Fitting a nanobody to the helices of prefoldin subunit beta

A helical surface that mixes greasy side chains with glutamine, lysine and arginine poses an awkward chemical problem. A binder has to shield the hydrocarbon from water without stranding the polar groups beside it, and the helix backbone, already hydrogen-bonded to itself, offers little help. That was the problem here, on prefoldin subunit beta from a Candidatus Aenigmatarchaeota archaeon, and the binder was a nanobody of 113 residues. All the structures and binding effects that follow were computed, and none was measured in a laboratory.

Target sequence: MTDDVQQLIAQAQSYQQQFQSIITQRETLKLQQLEIKKALEELEKTNEDTVYKISGPILIKTSKSDVKKELTEKSELISARLRTLEKSERLVKEKIEELRRKLEGGSEAGG

Starting nanobody: DVQLVESGGGLVQPGGSLRLSCAASESSVDLNNVAWYRQGPGEQRELVAVILLFDLKFYADSVKGRFTISRDNAKNMVYLLMSNLRPEDTAVYYCNRLNAGPWGQGTQVTVSS

This is the structural model for those sequences.
């Protein structure tokens, strides 16, 4: 097996790893966003002006309005990160497609 | 580390076709990065074809245009379709995961009139 083929295989495996990392991060953020959406729905159900926020090992008494603002801001941040990850996924897919064309073109042209 | 099991070899005339199969002995073994190799009489084992994740494929120059590697994820199988076979394709064919374990017993392909 030639060094050029070994380099192409290594490059493909590197893109595989990058793609898996992006997918894992995206799914984690989607779950966090779903949890925030559920929390915001529950906040709309209560008539209480105060709620409890989990902060590590403790519960902190806080206002409903402050928690709603904090969760809304966090959800917006997650949405922005998800858009960045979608762009990164598209770029990695493009690199994979470029590699596929090299392998197919090299197969036809070079041999 | 788990060896893969090759099957589908046989005797075929020049110009004929065969399809080799590669299966994992355990269902927990993924076939994301698999290669076919062959070893002719008195020769060293050589790479024939590779299939990677995303169906990226590579072929040795000696088989380009005649052999096709493919994967069926639902069946957890990898195949090598060999067409327009020549006597020089005569070899024991092996499949193995890249950077992985022991070789299987292989499957003999003999191309002769």
């Amino acid at each position: 097996m030639t060094d050029d083929v070994q380099q192409l295989i290594a490059q493909a495996q590197s893109y595989q790893q990058q793609f898996q990392s992006i997918i894992t991060q995206r799914e984690t953020l989607k779950l966090q966003q779903l949890e925030i959406k559920k929390a915001l729905e529950e906040l709309e159900k209560t008539n209480e002006d105060t709620v409890y926020k989990i902060s590590g090992p403790i519960l902190i008494k806080t206002s409903k309005s402050d928690v709603k603002k904090e969760l809304t801001e966090k959800s917006e941040l997650i949405s922005a990160r998800l858009r960045t990850l979608e762009k990164s996924e598209r770029l990695v897919k493009e690199k994979i497609e470029e590699l596929r064309r090299k392998l197919e073109g090299g197969s036809e042209a070079g041999g | 580390d788990v060896q893969l099991v090759e099957s589908g070899g046989g005797l075929v005339q020049p110009g004929g076709s065969l399809r080799l199969s590669c299966a994992a002995s355990e269902s927990s073994v993924d076939l994301n990065n698999v290669a076919w190799y062959r070893q002719g009489p008195g020769e060293q084992r050589e790479l024939v074809a590779v299939i990677l994740l995303f169906d990226l494929k590579f072929y040795a120059d000696s088989v380009k245009g005649r052999f096709t590697i493919s994967r069926d994820n639902a069946k957890n199988m990898v195949y090598l379709l060999m067409s327009n076979l020549r006597p020089e394709d005569t070899a024991v064919y092996y499949c193995n995961r890249l950077n992985a374990g022991p070789w299987g017993q292989g499957t003999q392909v003999t191309v002769s009139s």

Residues are numbered sequentially along each chain, with no antibody numbering scheme. The starting model approached the target mainly through CDR2. Binder L52 lay against target I9, L53 against Q16, and F58 against V5. Binder F54 covered target Q16, F19 and I96 and made a backbone hydrogen bond with R100, while binder L56 met target A12, I96, R100 and L103. Outside that loop, binder N33 hydrogen-bonded to target Q16, and framework L47 touched target M1. Each variant was made from the current lead, initially this design, and compared with it. All mutations are in the binder.

The D55I variant, in CDR2, was predicted to leave the nanobody far less able to bind. The aspartate had only grazed target R100, yet with isoleucine the complex could not be modelled with confidence. So slight a contact does not explain the loss. Aspartate often stabilizes tight turns, and it may also have complemented the nearby arginine's charge; isoleucine would do neither well. The starting design was kept.

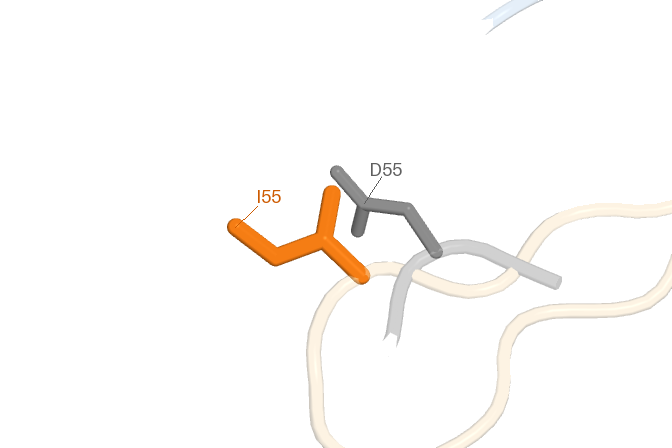
D55I in close-up, with the old side chain gray and the new one orange; target residues, blue in these views, are too distant to appear here. Each close-up shows one of several predicted models, with close polar atoms joined by dashes; some don't hold up in repeat predictions, and the text doesn't count them.

On the prediction for F58I, binding became stronger. The phenylalanine, toward the end of CDR2, had rested on target V5. Isoleucine kept that contact and also reached target L103, linking two stretches of helix far apart in sequence. A compact, branched side chain probably fitted among these aliphatic groups better than a flat ring. This variant became the current lead.

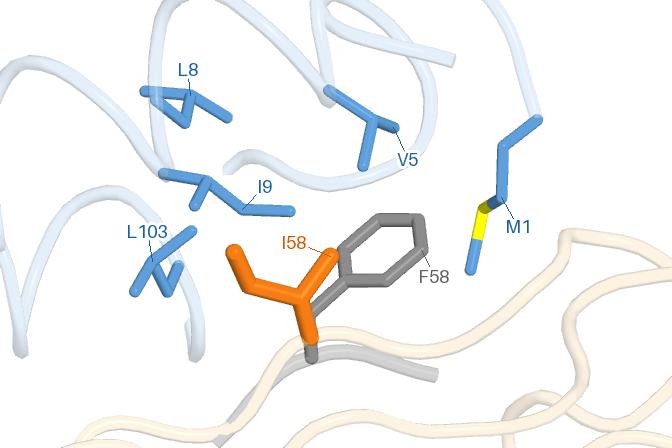
F58I beside target M1, V5, L8, I9 and L103.

With L53Q, the computed consequence was that binding held about level. Leucine at this CDR2 position had lain against target Q16, and glutamine did the same, while binder I58 picked up target I9. The new amide found no hydrogen bond, but its tolerance suggested that the position was not then deeply buried in hydrocarbon. The mutation was not carried forward.

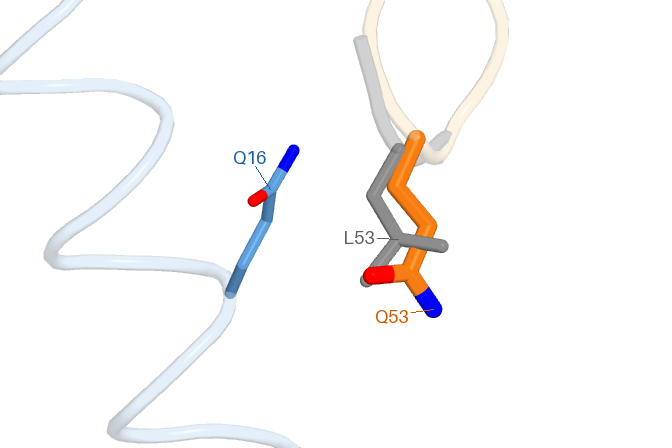
L53Q with target Q16.

Predicted binding with Y59F was also essentially unchanged. Neither tyrosine nor phenylalanine at this CDR2 position touched the target consistently, although binder I58 again gained target I9. The hydroxyl seemed to have no work to do at the interface, and the current lead kept its tyrosine.

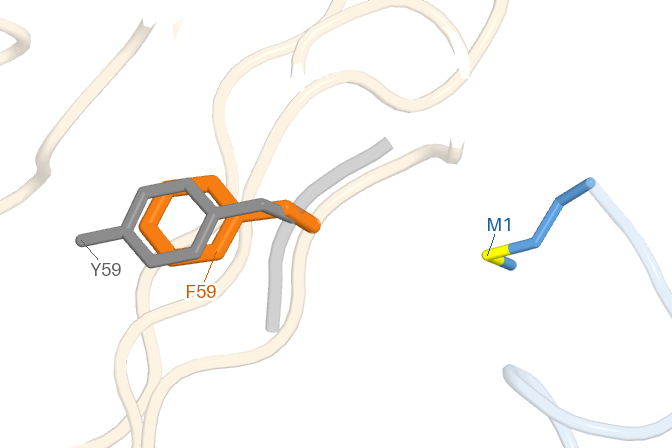
Y59F with target M1.

The L56Y variant was expected to be a much poorer binder. In the current lead, this CDR2 leucine sat among target I96, L99, R100 and L103, and with tyrosine no reliable arrangement of the complex emerged. Those leucines, the isoleucine and the arginine's hydrocarbon stem suit an aliphatic partner, and a long, rigid phenol was probably too much for the space. Leucine stayed.

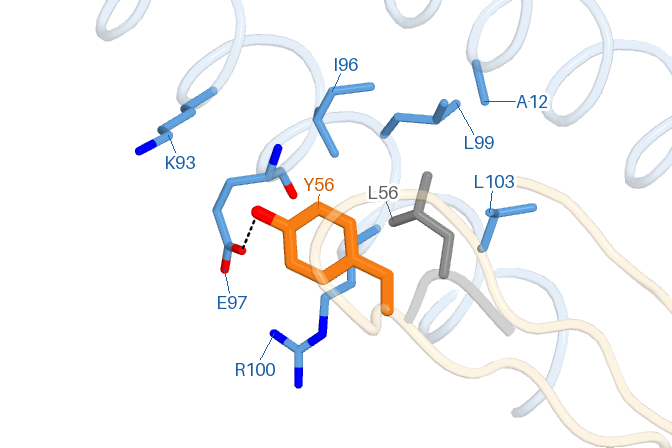
L56Y with target A12, K93, I96, E97, L99, R100 and L103.

Together, L52F/L56V made predicted binding stronger. Binder L52 had by now been only skimming target I9, A12 and Q16, whereas phenylalanine lay firmly against all of them and Q13 as well. At binder position 56, valine kept target L99 and R100 but gave up I96 and L103. The surrounding contacts shifted too: binder V50 gained target I9, the backbone of binder L53 hydrogen-bonded to target Q16, and binder F54 reached target K93. Binder N33 lost its hydrogen bond to Q16, and binder I58 left V5.

A broad ring can cover a small alanine and the stems of neighbouring glutamines, and the smaller valine may have let the loop settle differently. This comparison could not divide the credit between them. Both mutations entered the current lead.

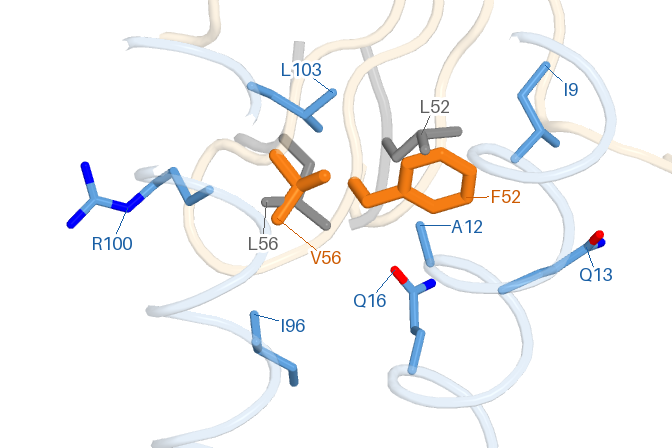
L52F/L56V with target I9, A12, Q13, Q16, I96, R100 and L103.

For N33L, in CDR1, the modelled result was weaker binding. The asparagine now only brushed target Q16, and leucine instead made contact with target Q13. The added contact did not account for the decline, though a hydrocarbon beside these glutamines may have displaced water without satisfying their amides. Asparagine was retained.

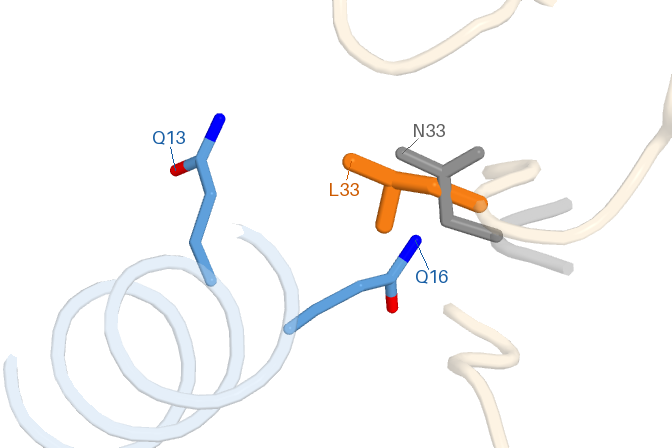
N33L with target Q13 and Q16.

Binding with L53I was predicted to improve. Leucine had contacted target Q16, F19 and Q20, with a backbone hydrogen bond to Q16. Isoleucine preserved that bond and the contacts with Q16 and F19, but exchanged polar Q20 for hydrophobic I96. The backbone of binder N32 also gained a hydrogen bond to target Q16. Since glutamine had earlier matched leucine here, greasiness alone was an unlikely explanation; branching close to the backbone may have steadied the loop and directed the side chain toward I96. The current lead now carried L52F/L53I/L56V/F58I.

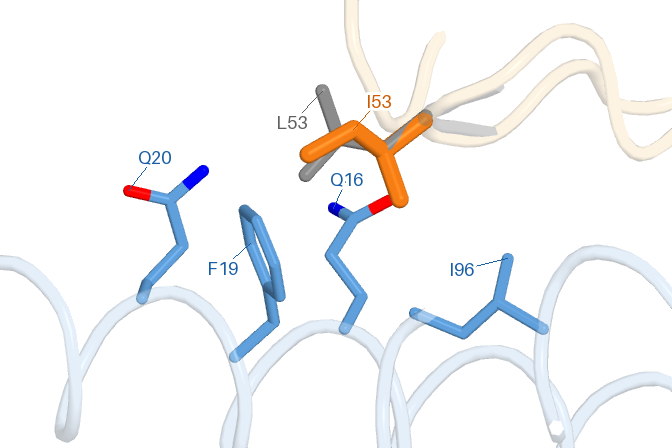
L53I with target Q16, F19, Q20 and I96.

The F54Q/L98D variant was predicted to lose much of its ability to bind. Binder F54 had covered target F19, K93 and I96, with its backbone bonded to R100, and binder L98 in CDR3 had touched target I9. The double mutant could not be placed on the target with any assurance. Each change put a polar group, in one case a charged one, against a largely nonpolar surface, so either could have been responsible. Neither was kept.

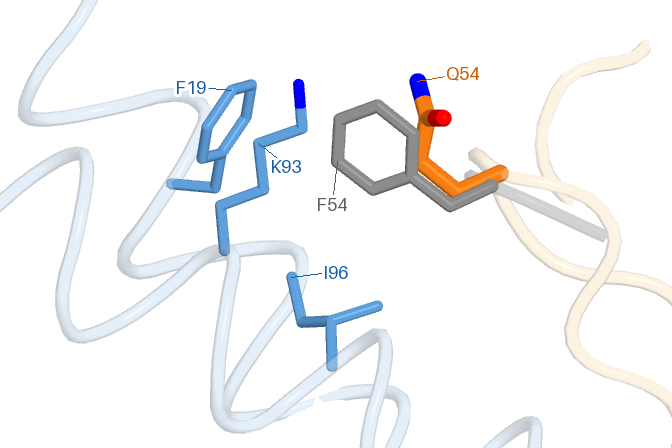
F54Q from the double mutant, laid onto the earlier design's pose, with target F19, K93 and I96.

By the calculation, N32G made binding weaker. This CDR1 asparagine had hydrogen-bonded to target Q16 through its backbone, and glycine made no lasting contact. Binder F52 lost Q16, and binder I53 lost both its hydrogen bond to Q16 and its contact with F19. New contacts from binder F54 to target A12 and Q16, and a restored hydrogen bond from binder N33 to Q16, did not compensate. Glycine has the same backbone bonding groups, so its extra flexibility was the likelier culprit. The current lead stood.

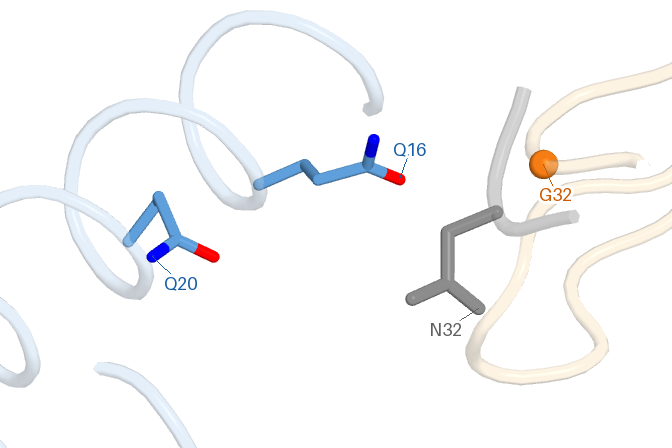
N32G with target Q16 and Q20.

With K57Y, in CDR2, the predicted effect was a steep fall in binding. Lysine and tyrosine both had only a marginal contact with target L103. The losses appeared elsewhere: binder N32 no longer hydrogen-bonded to target Q16, binder F52 also left Q16, and binder V56 left target L99. The substitution may have altered how the loop sat, although the local contacts did not reveal how. Lysine remained.

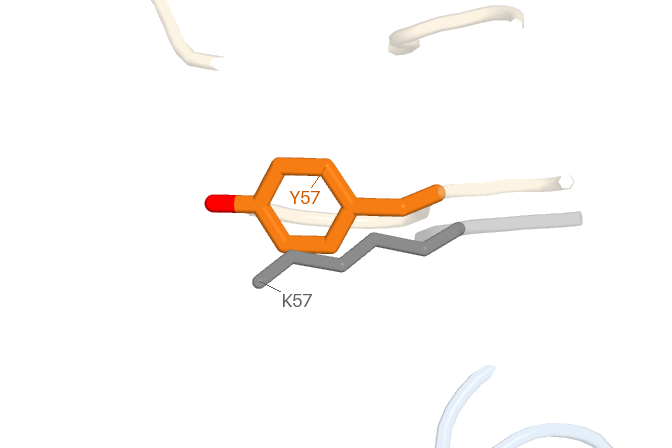
K57Y, with no target residue near enough to be drawn.

Modelled binding with V56S/K57I worsened greatly. Binder V56 had rested against target L99 and R100, with K57 at the fringe of L103, and the variant yielded no trustworthy complex. Serine would offer little hydrophobic surface to that patch, but replacing the lysine had already proved costly once, so the blame could not be assigned. The pair was dropped.

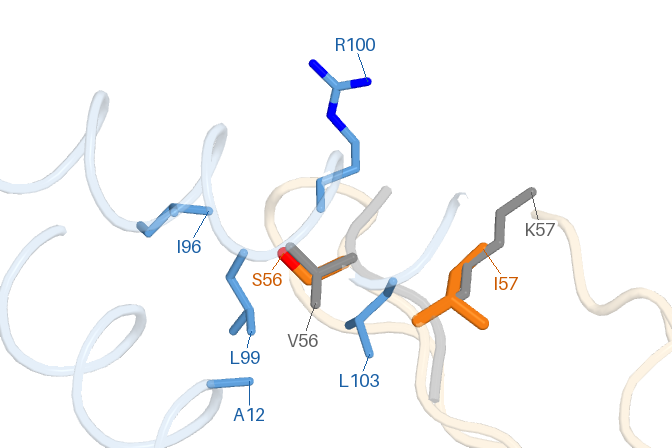
V56S/K57I, laid onto the earlier design's pose, with target A12, I96, L99, R100 and L103.

The F52L reversion was expected to leave the nanobody far less able to bind. Phenylalanine had covered target A12, Q13 and Q16, whereas leucine only just reached I9 and A12. The backbone hydrogen bonds from binder N32 and I53 to target Q16 disappeared, as did the contact of I53 with target F19, although binder I58 regained target V5. This isolated the ring's value in the current lead, where it seemed both to cover the helix and to position its neighbours. F52 was kept.

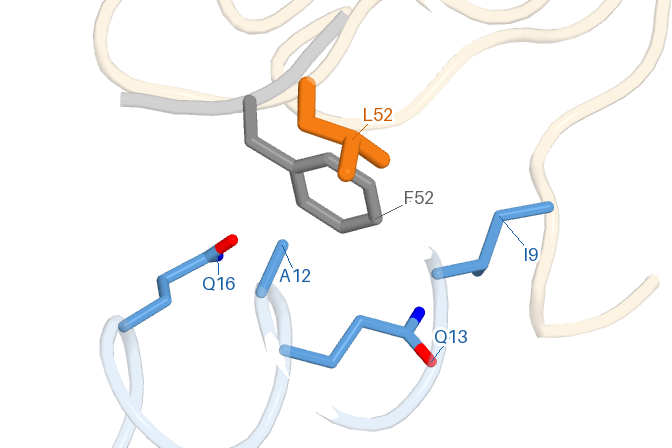
F52L with target I9, A12, Q13 and Q16.

The prediction for I58F, another reversion, was much weaker binding. Isoleucine now nestled among target L8, I9 and L103, and restoring the ring left the binding mode uncertain. Phenylalanine had been accommodated in the starting design, so the intervening mutations had perhaps left less room for it. Isoleucine stayed.

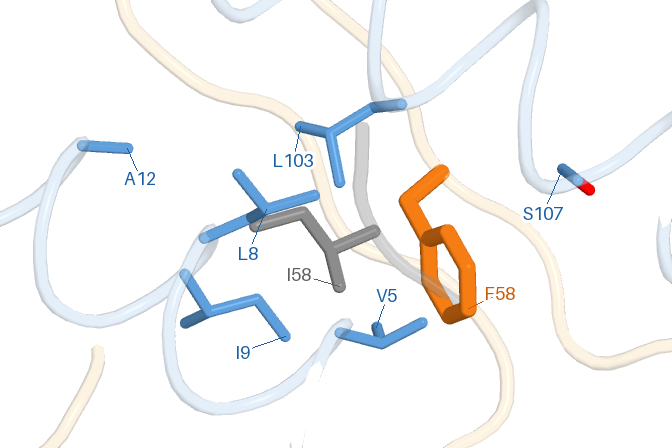
I58F with target V5, L8, I9, A12, L103 and S107.

For V56A, the computed consequence was a large loss of binding. Valine had contacted target L99 and R100, and with alanine there was no dependable model of the complex. A lone methyl group probably fell short of that surface. Taken with the tyrosine result, this suggested a need for a medium-sized aliphatic side chain, and valine was retained.

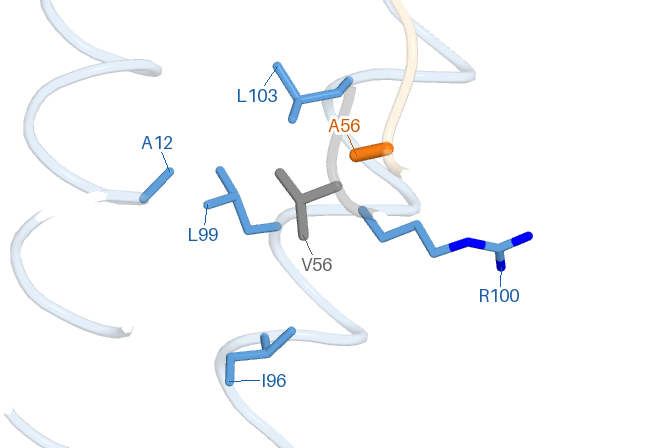
V56A with target A12, I96, L99, R100 and L103.

Predicted binding with F52I/V56I fell sharply. Binder F52 had spanned target A12, Q13 and Q16, and V56 had met target L99 and R100; the variant gave no convincing docked structure. Losing the ring could have been enough, given F52L, so this said little about isoleucine at position 56 on its own. Neither mutation was adopted.

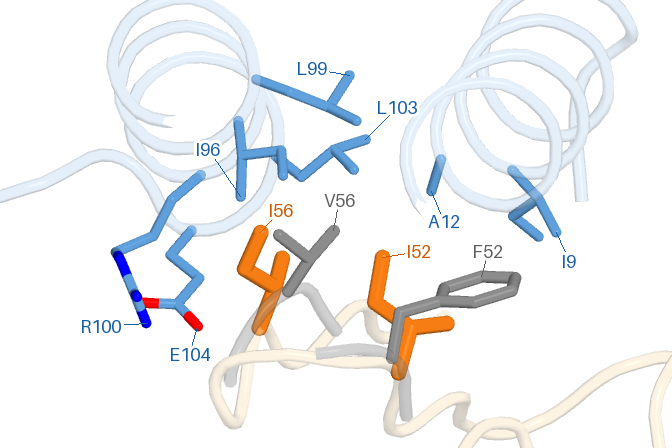
F52I/V56I with target I9, A12, I96, L99, R100, L103 and E104.

The F54S variant was predicted to be far less capable of binding. Phenylalanine had bridged target F19, K93 and I96, and the serine variant could not be positioned reliably. Serine could in principle still make the backbone hydrogen bond to target R100, which pointed to the lost ring and its nonpolar surface as the cause. That also fitted the earlier result with F54Q/L98D. The current lead was unchanged.

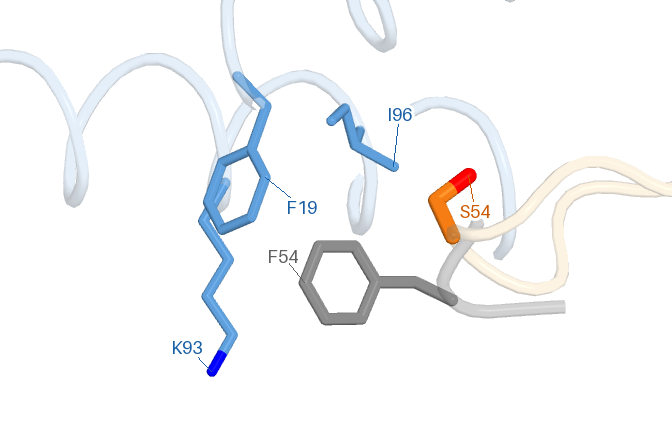
F54S, laid onto the earlier design's pose, with target F19, K93 and I96.

The best design overall was therefore L52F/L53I/L56V/F58I, with all its mutations in CDR2. It was predicted to bind far better than the start, although its interface was modelled with only moderate confidence.

Final nanobody: DVQLVESGGGLVQPGGSLRLSCAASESSVDLNNVAWYRQGPGEQRELVAVIFIFDVKIYADSVKGRFTISRDNAKNMVYLLMSNLRPEDTAVYYCNRLNAGPWGQGTQVTVSS

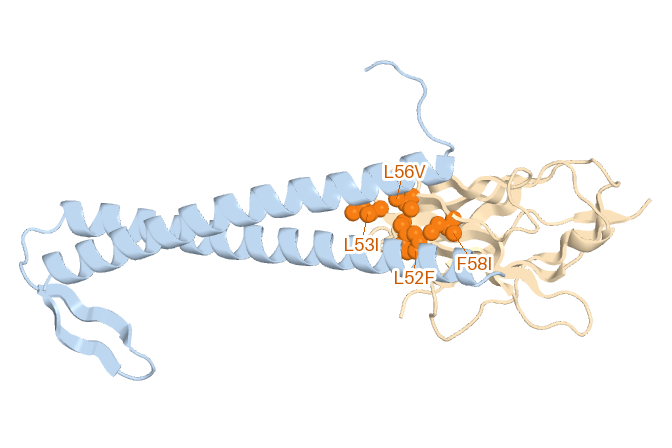
The whole final complex, with the target pale blue, the binder pale orange and the side chains that differ from the start as orange spheres.

For this target, the predictions favored a closely fitted hydrophobic CDR2. They preferred phenylalanine at binder position 52, across target A12, Q13 and Q16, and at 54, against target F19, K93 and I96. Isoleucine did best at binder 53, reaching target F19 and I96, and at 58, among target L8, I9 and L103. Binder 56 suited a medium aliphatic residue against target L99 and R100, though valine was never shown on its own to beat leucine. The modelled polar anchors were backbone hydrogen bonds from binder N32 and I53 to target Q16, and from binder F54 to target R100. Around them, binder V50 and L98 met target I9, binder L47 touched target M1, and binder D61 hydrogen-bonded to target T2, none of these tested individually.

The predictions argued against aromatic rings at binder 56 or 58, against trimming 56 to alanine, and against giving up the rings at 52 or 54. They also favored keeping binder N32, N33, D55 and K57, where even residues with little direct contact were costly to replace.